User: What is the target, and where does the binder sit?

Model: It is a CMP/dCMP-type deaminase domain protein from the Terrabacteria group, possibly just one domain of it. A nanobody is modelled against a site made of helices, neighbouring loops and a beta strand. All structures and binding outcomes here come from computation, not measurement.

User: The target sequence is: MEDHNRVASGDHTRHPEFELARWAANHLSPEERAQTTVYTSGEHCPMCAAAHGWVKLGRIVYAASSSQLAEWLQEFGVKPPRVRTLLIQEVITETEIIGPVPEFTEEIRELHRRFYGRKRAEG

The starting nanobody is: DVQLQESGGGSVQAGGSLTLSCTASGLIPRDELLGWYRQAPGKERELIATIFSDGVSYYKDSVQGRFIITRDNTGDNTKSTVTLQMNRLKPEDTAVYYCNTVDLSDGRETWGQGTRVTVSS

Here is the predicted structure of the unmutated complex.
């Protein structure tokens, strides 16, 4: 899921996970980056996963998987992007990955439903 | 002109808990991190946790699981409060803790005045 303000500026690459990785590469030492945990509501897309791997950030914890998010978008009538749904593990190696976290599934799903429902109602 | 107001520091015995709070105002809805650094005596300032407006967060592993960063934005996104819940505190957590914002569009940072945390054994 993308931050609405950053995507609305026309730069669809400005995902929070990507921005964090790029910021870390420029402001943190390699040791600081390796000793980290990143928490996010949705599994990293391939772009974000690759950035995380190049920067050598540490553990990832995500609540909803990319396949869950893709299924919800289809249910909500949202056209899928041109980016394949890949597992983080299919993109990067040597990184501890924890997810999905089932107890948050319905909360995350409802947030996406409200986001896309509001957008369609507003036109 | 981002303005930061910090609170919540103090003294506590090892094993105890403290909650730090920082309210950032004057924000323009855009890419920014709000978070916490700390500086122990004789040490360099280090980032311990930071968080985006949508909740994506970063933790230094030495505090992961003990510290919890959360962020609450006002409806117009011109003000945010970031909270650091610090649990199971250890003497090595003794430091001055600084609230920090980073504007990711240009790298501009704003720093709080610092809040002292002392953990006694």
């Amino acid at each position: 899921m993308e931050d609405h303000n950053r995507v609305a500026s026309g730069d669809h690459t400005r995902h929070p996970e990507f921005e964090l990785a790029r910021w870390a590469a420029n402001h943190l030492s390699p040791e600081e980056r390796a000793q980290t945990t990143v928490y996010t509501s949705g599994e990293h897309c391939p772009m974000c996963a690759a950035a995380h791997g190049w920067v050598k950030l540490g553990r990832i914890v995500y609540a909803a998987s990319s396949s869950q998010l893709a299924e919800w978008l289809q249910e909500f009538g949202v056209k899928p992007p041109r980016v394949r749904t890949l597992l983080i593990q299919e993109v990067i190696t040597e990184t501890e990955i924890i997810g999905p976290v089932p107890e948050f599934t319905e909360e995350i799903r409802e947030l996406h439903r409200r986001f896309y429902g509001r957008k369609r109602a507003e036109g | 002109d981002v303005q930061l107001q910090e609170s919540g520091g103090g003294s506590v015995q090892a094993g105890g808990s403290l909650t730090l709070s920082c309210t950032a105002s004057g924000l323009i809805p855009r890419d920014e991190l709000l978070g916490w650094y700390r500086q122990a005596p004789g040490k360099e300032r280090e980032l311990i946790a930071t968080i985006f407006s949508d909740g994506v967060s970063y933790y230094k592993d030495s505090v992961q699981g003990r510290f919890i960063i959360t962020r609450d934005n006002t409806g117009d996104n011109t003000k945010s409060t970031v909270t650091l819940q610090m649990n199971r505190l250890k003497p090595e957590d003794t430091a001055v803790y600084y609230c920090n914002t980073v504007d990711l569009s240009d790298g501009r940072e704003t720093w709080g005045q610092g809040t002292r945390v002392t953990v006694s054994s």

How are mutations compared?

Model: Each candidate is made from the template, meaning the best design so far, and judged against it. Mutations are always in the nanobody, which is numbered sequentially rather than by an antibody scheme.

User: Proline 29 in CDR1 has no steady target contact. Is predicted binding tighter or looser after proline 29 to valine?

Model: Neither, really. Valine also makes no steady contact, so the interface probably has little use for either side chain. The template stays.

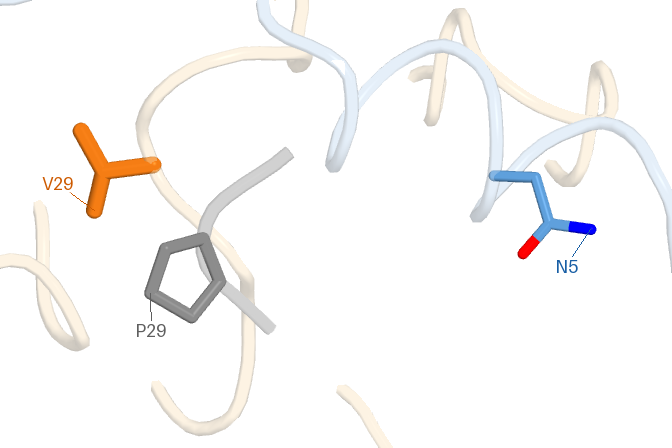
Proline 29 to valine near target Asn5, with the old side chain gray, the new one orange and target residues blue. These views use one predicted model apiece and draw its polar contacts as dashes; a bond that most other predictions lack is treated as absent in the text.

User: Glycine 55 in CDR2 grazes target Tyr39. Rate glycine 55 to isoleucine: helps, hurts or neutral?

Model: It hurts predicted binding, and the candidate has no reliable placement on the target. The CDR2 turn may need backbone angles that glycine reaches easily and a branched residue does not.

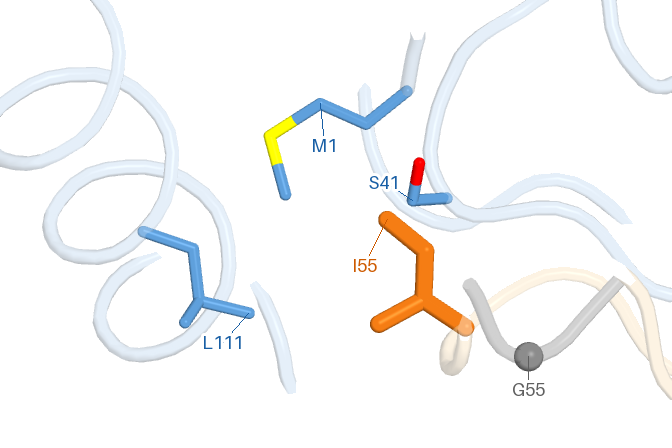
Glycine 55 to isoleucine, with target Met1, Ser41 and Leu111.

User: Asp31 in CDR1 rests on target Arg6 and forms salt bridges with Arg6 and Arg14. Is aspartate 31 to glutamine predicted to bind less well than the template?

Model: No, comparable binding is predicted. Neutral glutamine loses both bridges and only brushes Arg14, suggesting that these charge pairs contribute little here. Asp31 stays.

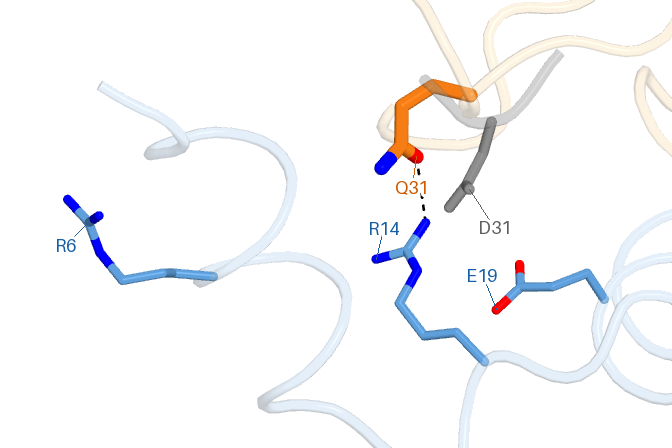
Aspartate 31 to glutamine, with target Arg6, Arg14 and Glu19.

User: Take aspartate 31 to asparagine with tyrosine 58 to glycine. Besides Asp31's salt bridges, this affects CDR2, where Tyr58 lies against target Leu20, Leu28 and Thr36 and hydrogen-bonds to the Glu32 backbone. Tighter or looser?

Model: Far looser by prediction, with no dependable pose. Since glutamine is tolerated at 31, stripping the side chain from 58 is the likelier cause, though the pair cannot prove it.

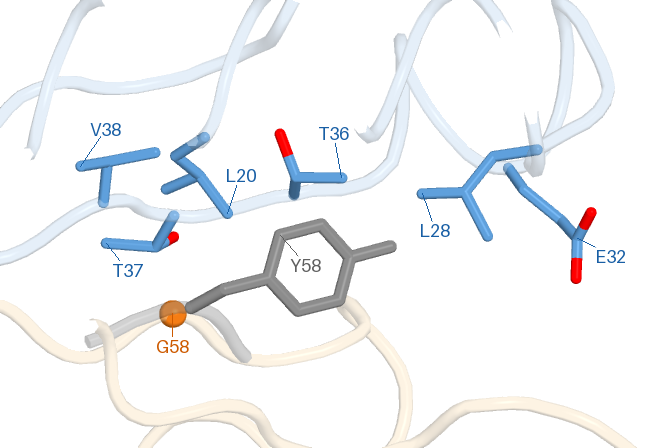
Tyrosine 58 to glycine, laid onto the template's pose, with target Leu20, Leu28, Glu32 and Thr36 to Val38.

User: Back at Pro29, which lacks steady contacts, how does proline 29 to leucine rate?

Model: Neutral in the predictions. Leucine just reaches target His4, Asn5 and Arg6, probably too glancing a contact with polar residues to matter. Proline stays.

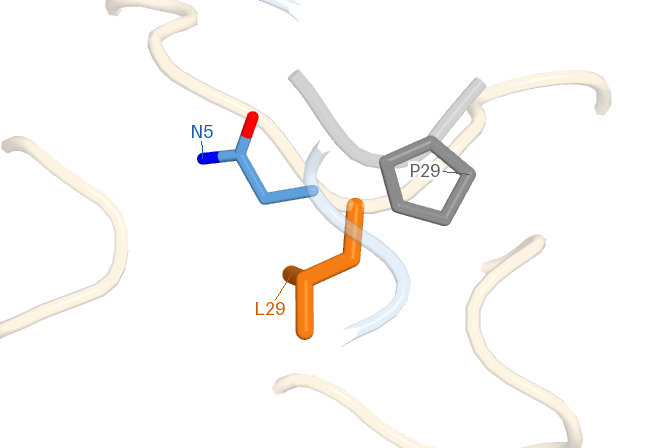
Proline 29 to leucine, with target Asn5.

User: Ser57 in CDR2 shares a backbone hydrogen bond with target Tyr39. Should serine 57 to arginine be expected to bind less well?

Model: Yes, weaker binding is predicted, and the pose becomes uncertain. Arginine has the same backbone groups, so its bulk or charge presumably interferes with the close approach of the two chains.

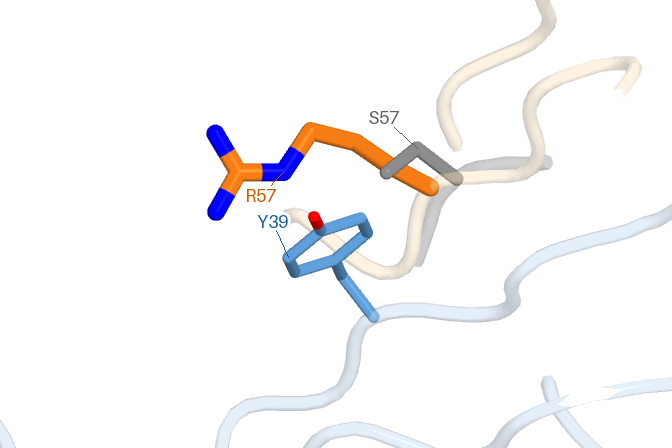
Serine 57 to arginine, with target Tyr39.

User: Phe52 in CDR2 contacts target Arg6, Pro16, Glu19 and Leu20, and Tyr58 covers Leu20, Leu28 and Thr36. Tighter or looser after phenylalanine 52 to tyrosine with tyrosine 58 to asparagine?

Model: Much looser, as modelled, and no convincing complex emerges. Both mutations bring more polarity next to target Leu20, which may be costly, but their effects cannot be separated.

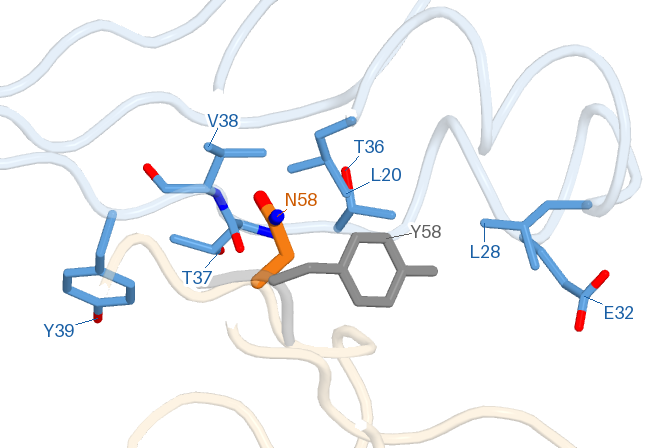
Tyrosine 58 to asparagine, laid onto the template's pose, with target Leu20, Leu28, Glu32 and Thr36 to Tyr39.

User: Ser105 in CDR3 makes no lasting contact. Does serine 105 to tryptophan help or hurt?

Model: It is predicted to be neutral. Tryptophan lies against target Arg6 and Arg14, and the nanobody's Asp103 gains a salt bridge to Arg6. Covering these flexible, charged side chains apparently brings no net gain, so serine stays.

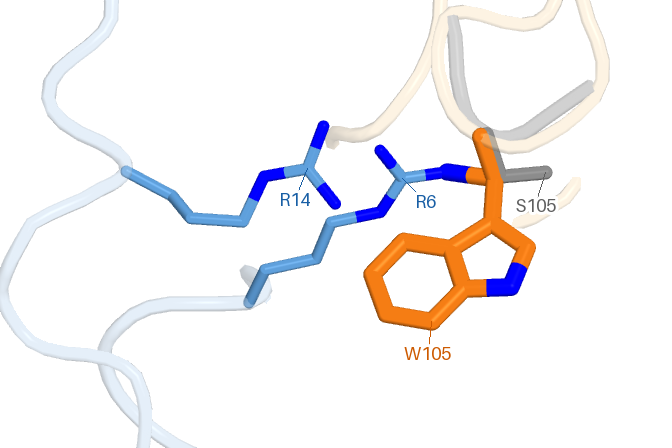
Serine 105 to tryptophan, with target Arg6 and Arg14.

User: Phe52 still touches target Arg6, Pro16, Glu19 and Leu20. Would phenylalanine 52 to leucine be expected to bind less well?

Model: No, better binding is predicted, and this becomes the template. Leucine keeps only the Pro16 contact, so the contacts do not explain the gain. A smaller hydrophobic group may simply fit more easily among its present neighbours.

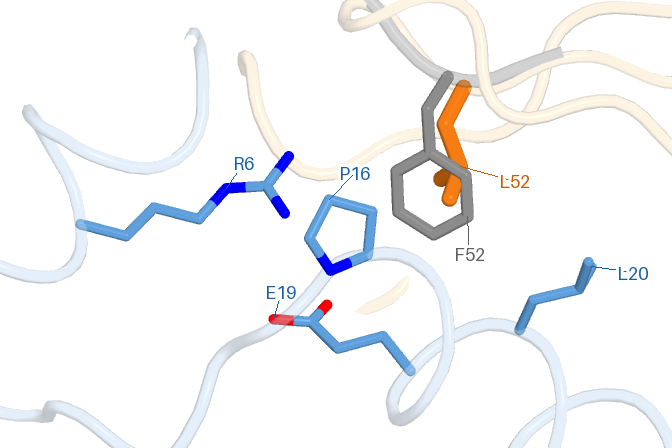
Phenylalanine 52 to leucine, with target Arg6, Pro16, Glu19 and Leu20.

User: Ser53 in CDR2 has no steady partner on the target. Tighter or looser after serine 53 to aspartate?

Model: Looser, the predictions say. Aspartate finds no partner either, so no contact accounts for this. The added charge might disturb the loop's shape.

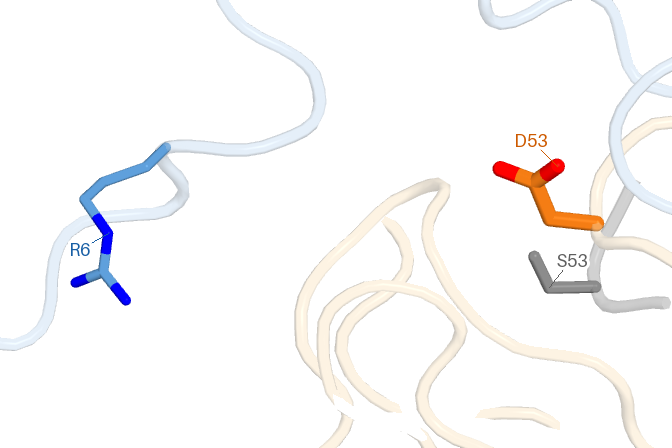
Serine 53 to aspartate, with target Arg6.

User: Ser57 pairs with the backbone of target Tyr39, and Tyr58 rests on Leu20, Leu28 and Thr36. Rate serine 57 to tyrosine with tyrosine 58 to lysine.

Model: It hurts predicted binding badly, leaving no trustworthy pose. Bulk at 57 could obstruct the backbone pairing, while lysine puts a charge on a largely nonpolar patch. Either or both could be responsible.

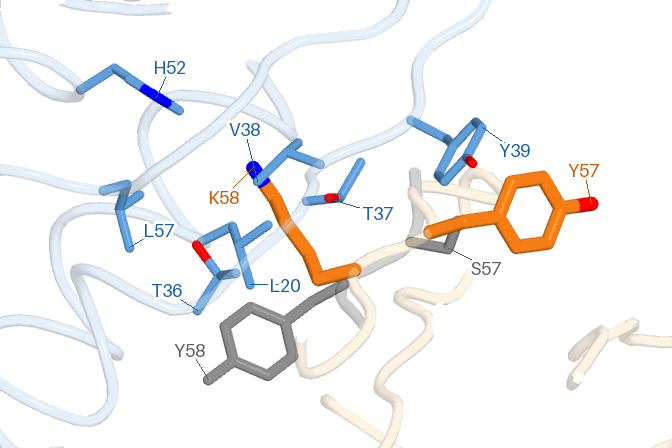
Serine 57 to tyrosine and tyrosine 58 to lysine, laid onto the template's pose, with target Leu20, Thr36 to Tyr39, His52 and Leu57.

User: Leu33 in CDR1 sits against target Trp23. Is leucine 33 to asparagine expected to bind less well than the template?

Model: Yes, far weaker binding is predicted, with no settled docking position. Asparagine is similar in size but polar, so this single mutation suggests that the tryptophan ring needs a hydrophobic partner here.

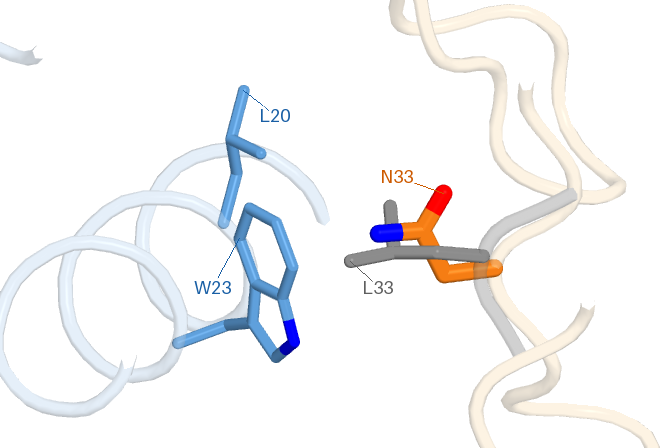
Leucine 33 to asparagine, with target Leu20 and Trp23.

User: Ser105 remains without a steady contact. Tighter or looser after serine 105 to aspartate?

Model: Tighter in the predictions, and it becomes the template. Aspartate forms a salt bridge with target Arg14. Since tryptophan reaches the same arginine without benefit, complementary charge seems more useful at this position than bulk.

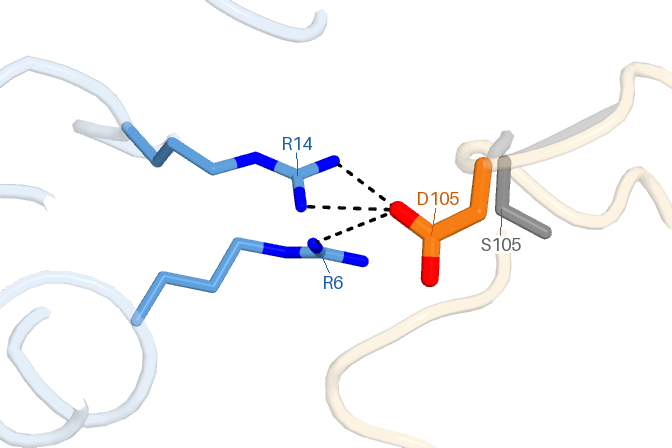
Serine 105 to aspartate, with target Arg6 and Arg14.

User: In this template, Val56 in CDR2 touches target Pro16 and Thr40, and Tyr58 touches Leu20, Leu28 and Thr36. Rate valine 56 to leucine with tyrosine 58 to isoleucine.

Model: It helps predicted binding greatly, and both mutations enter the template. Leu56 keeps Pro16 and Thr40 and adds Glu17 and Leu20. Ile58 keeps Leu20 and Thr36 but trades Leu28 for Val38. The nanobody's Leu33 now reaches Leu20 too, so a snugger hydrophobic cluster around that target residue is a plausible reason. Neither mutation can take the credit alone, but position 58 evidently need not be aromatic.

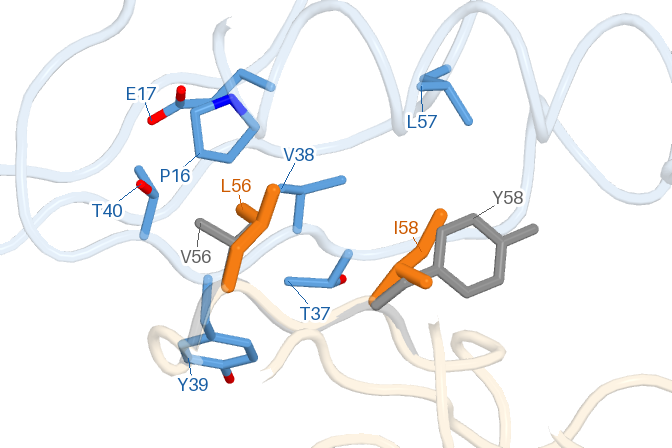
Valine 56 to leucine and tyrosine 58 to isoleucine, with target Pro16, Glu17, Thr37 to Thr40 and Leu57.

User: Val102 in CDR3 leans on target Trp23. Is valine 102 to alanine predicted to bind less well than the template?

Model: No, similar binding is expected. Alanine still touches Trp23, although the nanobody's Leu52 loses contact with target Pro16. A small nonpolar group seems sufficient here, and valine stays.

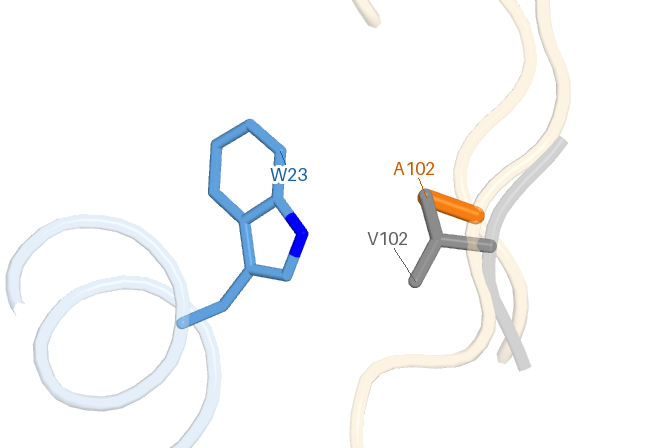
Valine 102 to alanine, with target Trp23.

User: Asp54 in CDR2 now only skims target Pro16. Tighter or looser after aspartate 54 to serine?

Model: Neither, as computed. Serine skims Pro16 in the same way, so the charge appears unimportant. The template is unchanged.

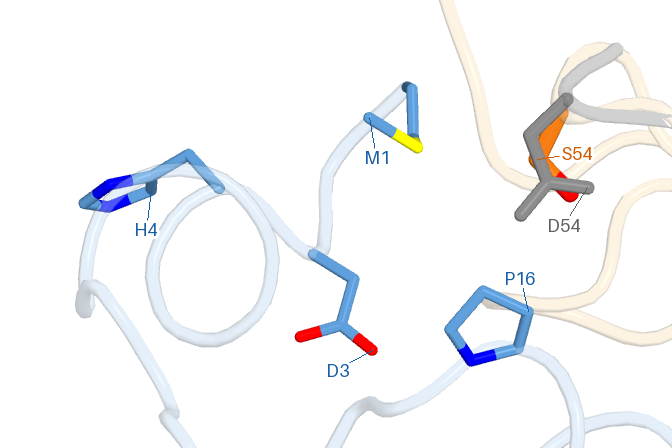
Aspartate 54 to serine, with target Met1, Asp3, His4 and Pro16.

User: Arg30 in CDR1 lightly touches target Arg6, and Ser53 has no steady contact. How does arginine 30 to tyrosine with serine 53 to threonine rate?

Model: Predicted neutral, and neither is kept. Neither new residue holds a target contact, which fits positions at the margin of the interface. Unlike aspartate, threonine preserves the small, uncharged character of 53.

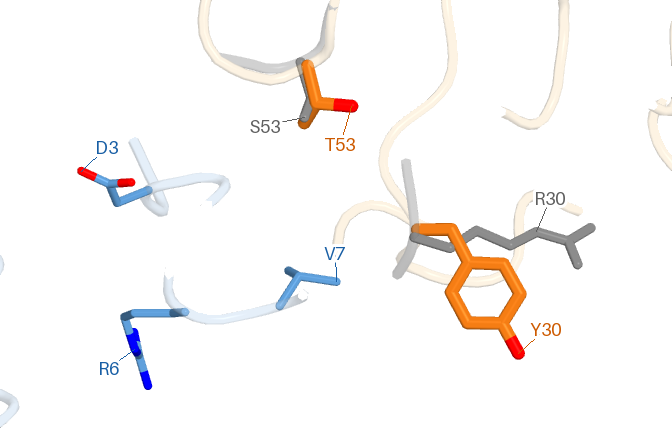
Arginine 30 to tyrosine and serine 53 to threonine, with target Asp3, Arg6 and Val7.

User: Leu52 rests on target Pro16. Would the reversal, leucine 52 to phenylalanine, be expected to weaken binding?

Model: No, comparable binding is predicted. Phenylalanine contacts target Glu19 and Leu20 instead, and the nanobody's Asp105 gains a salt bridge to Arg6. Leucine stays, but its earlier advantage seems to depend on the surrounding residues, which have since changed.

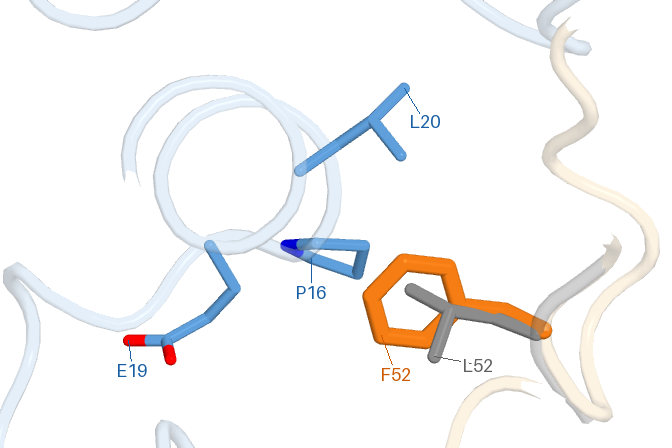
Leucine 52 to phenylalanine, with target Pro16, Glu19 and Leu20.

User: Which design is best overall?

Model: The one carrying phenylalanine 52 to leucine, valine 56 to leucine, tyrosine 58 to isoleucine and serine 105 to aspartate. It has a confidently modelled interface and is predicted to bind far better than the starting nanobody.

Its sequence is: DVQLQESGGGSVQAGGSLTLSCTASGLIPRDELLGWYRQAPGKERELIATILSDGLSIYKDSVQGRFIITRDNTGDNTKSTVTLQMNRLKPEDTAVYYCNTVDLDDGRETWGQGTRVTVSS

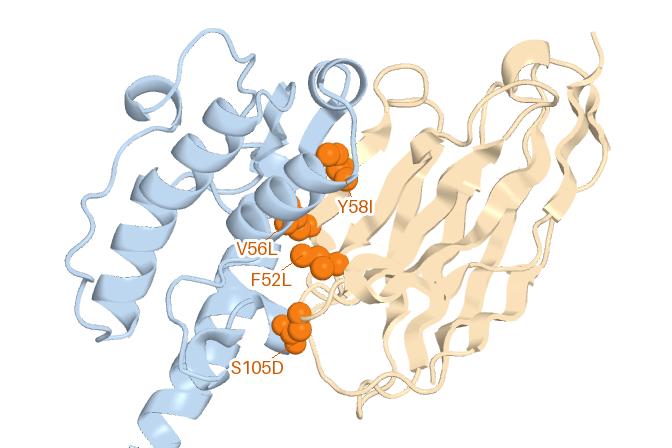
The whole final complex, with the target pale blue, the nanobody pale orange and the side chains that differ from the start as orange spheres.

User: What does this target want from a binder?

Model: The predictions favor hydrophobic cover for target Pro16, Leu20 and Trp23. The nanobody's Leu33, Leu56 and Ile58 gather around Leu20, while Leu33, Leu47, Thr50, Val102 and Leu104 meet Trp23. Position 52 takes leucine or phenylalanine in the final setting, and 102 can be as small as alanine.

The models also keep a run of backbone hydrogen bonds, from nanobody Ser57, Tyr59 and Asp61 to target Tyr39, Thr37 and Gln35 respectively, with the nanobody's Gln64 also bonding to Tyr39. Glycine at 55 and a small residue at 57 appear to suit this pairing. At the rim, aspartate at 105 is favored opposite target Arg14, whereas nanobody positions 29, 30, 31 and 54 tolerate change.

The predictions argue against polar asparagine at 33, aspartate at 53, and bulk at 55 or 57. Glycine, asparagine and lysine at 58 also look best avoided, although each appears only alongside another mutation.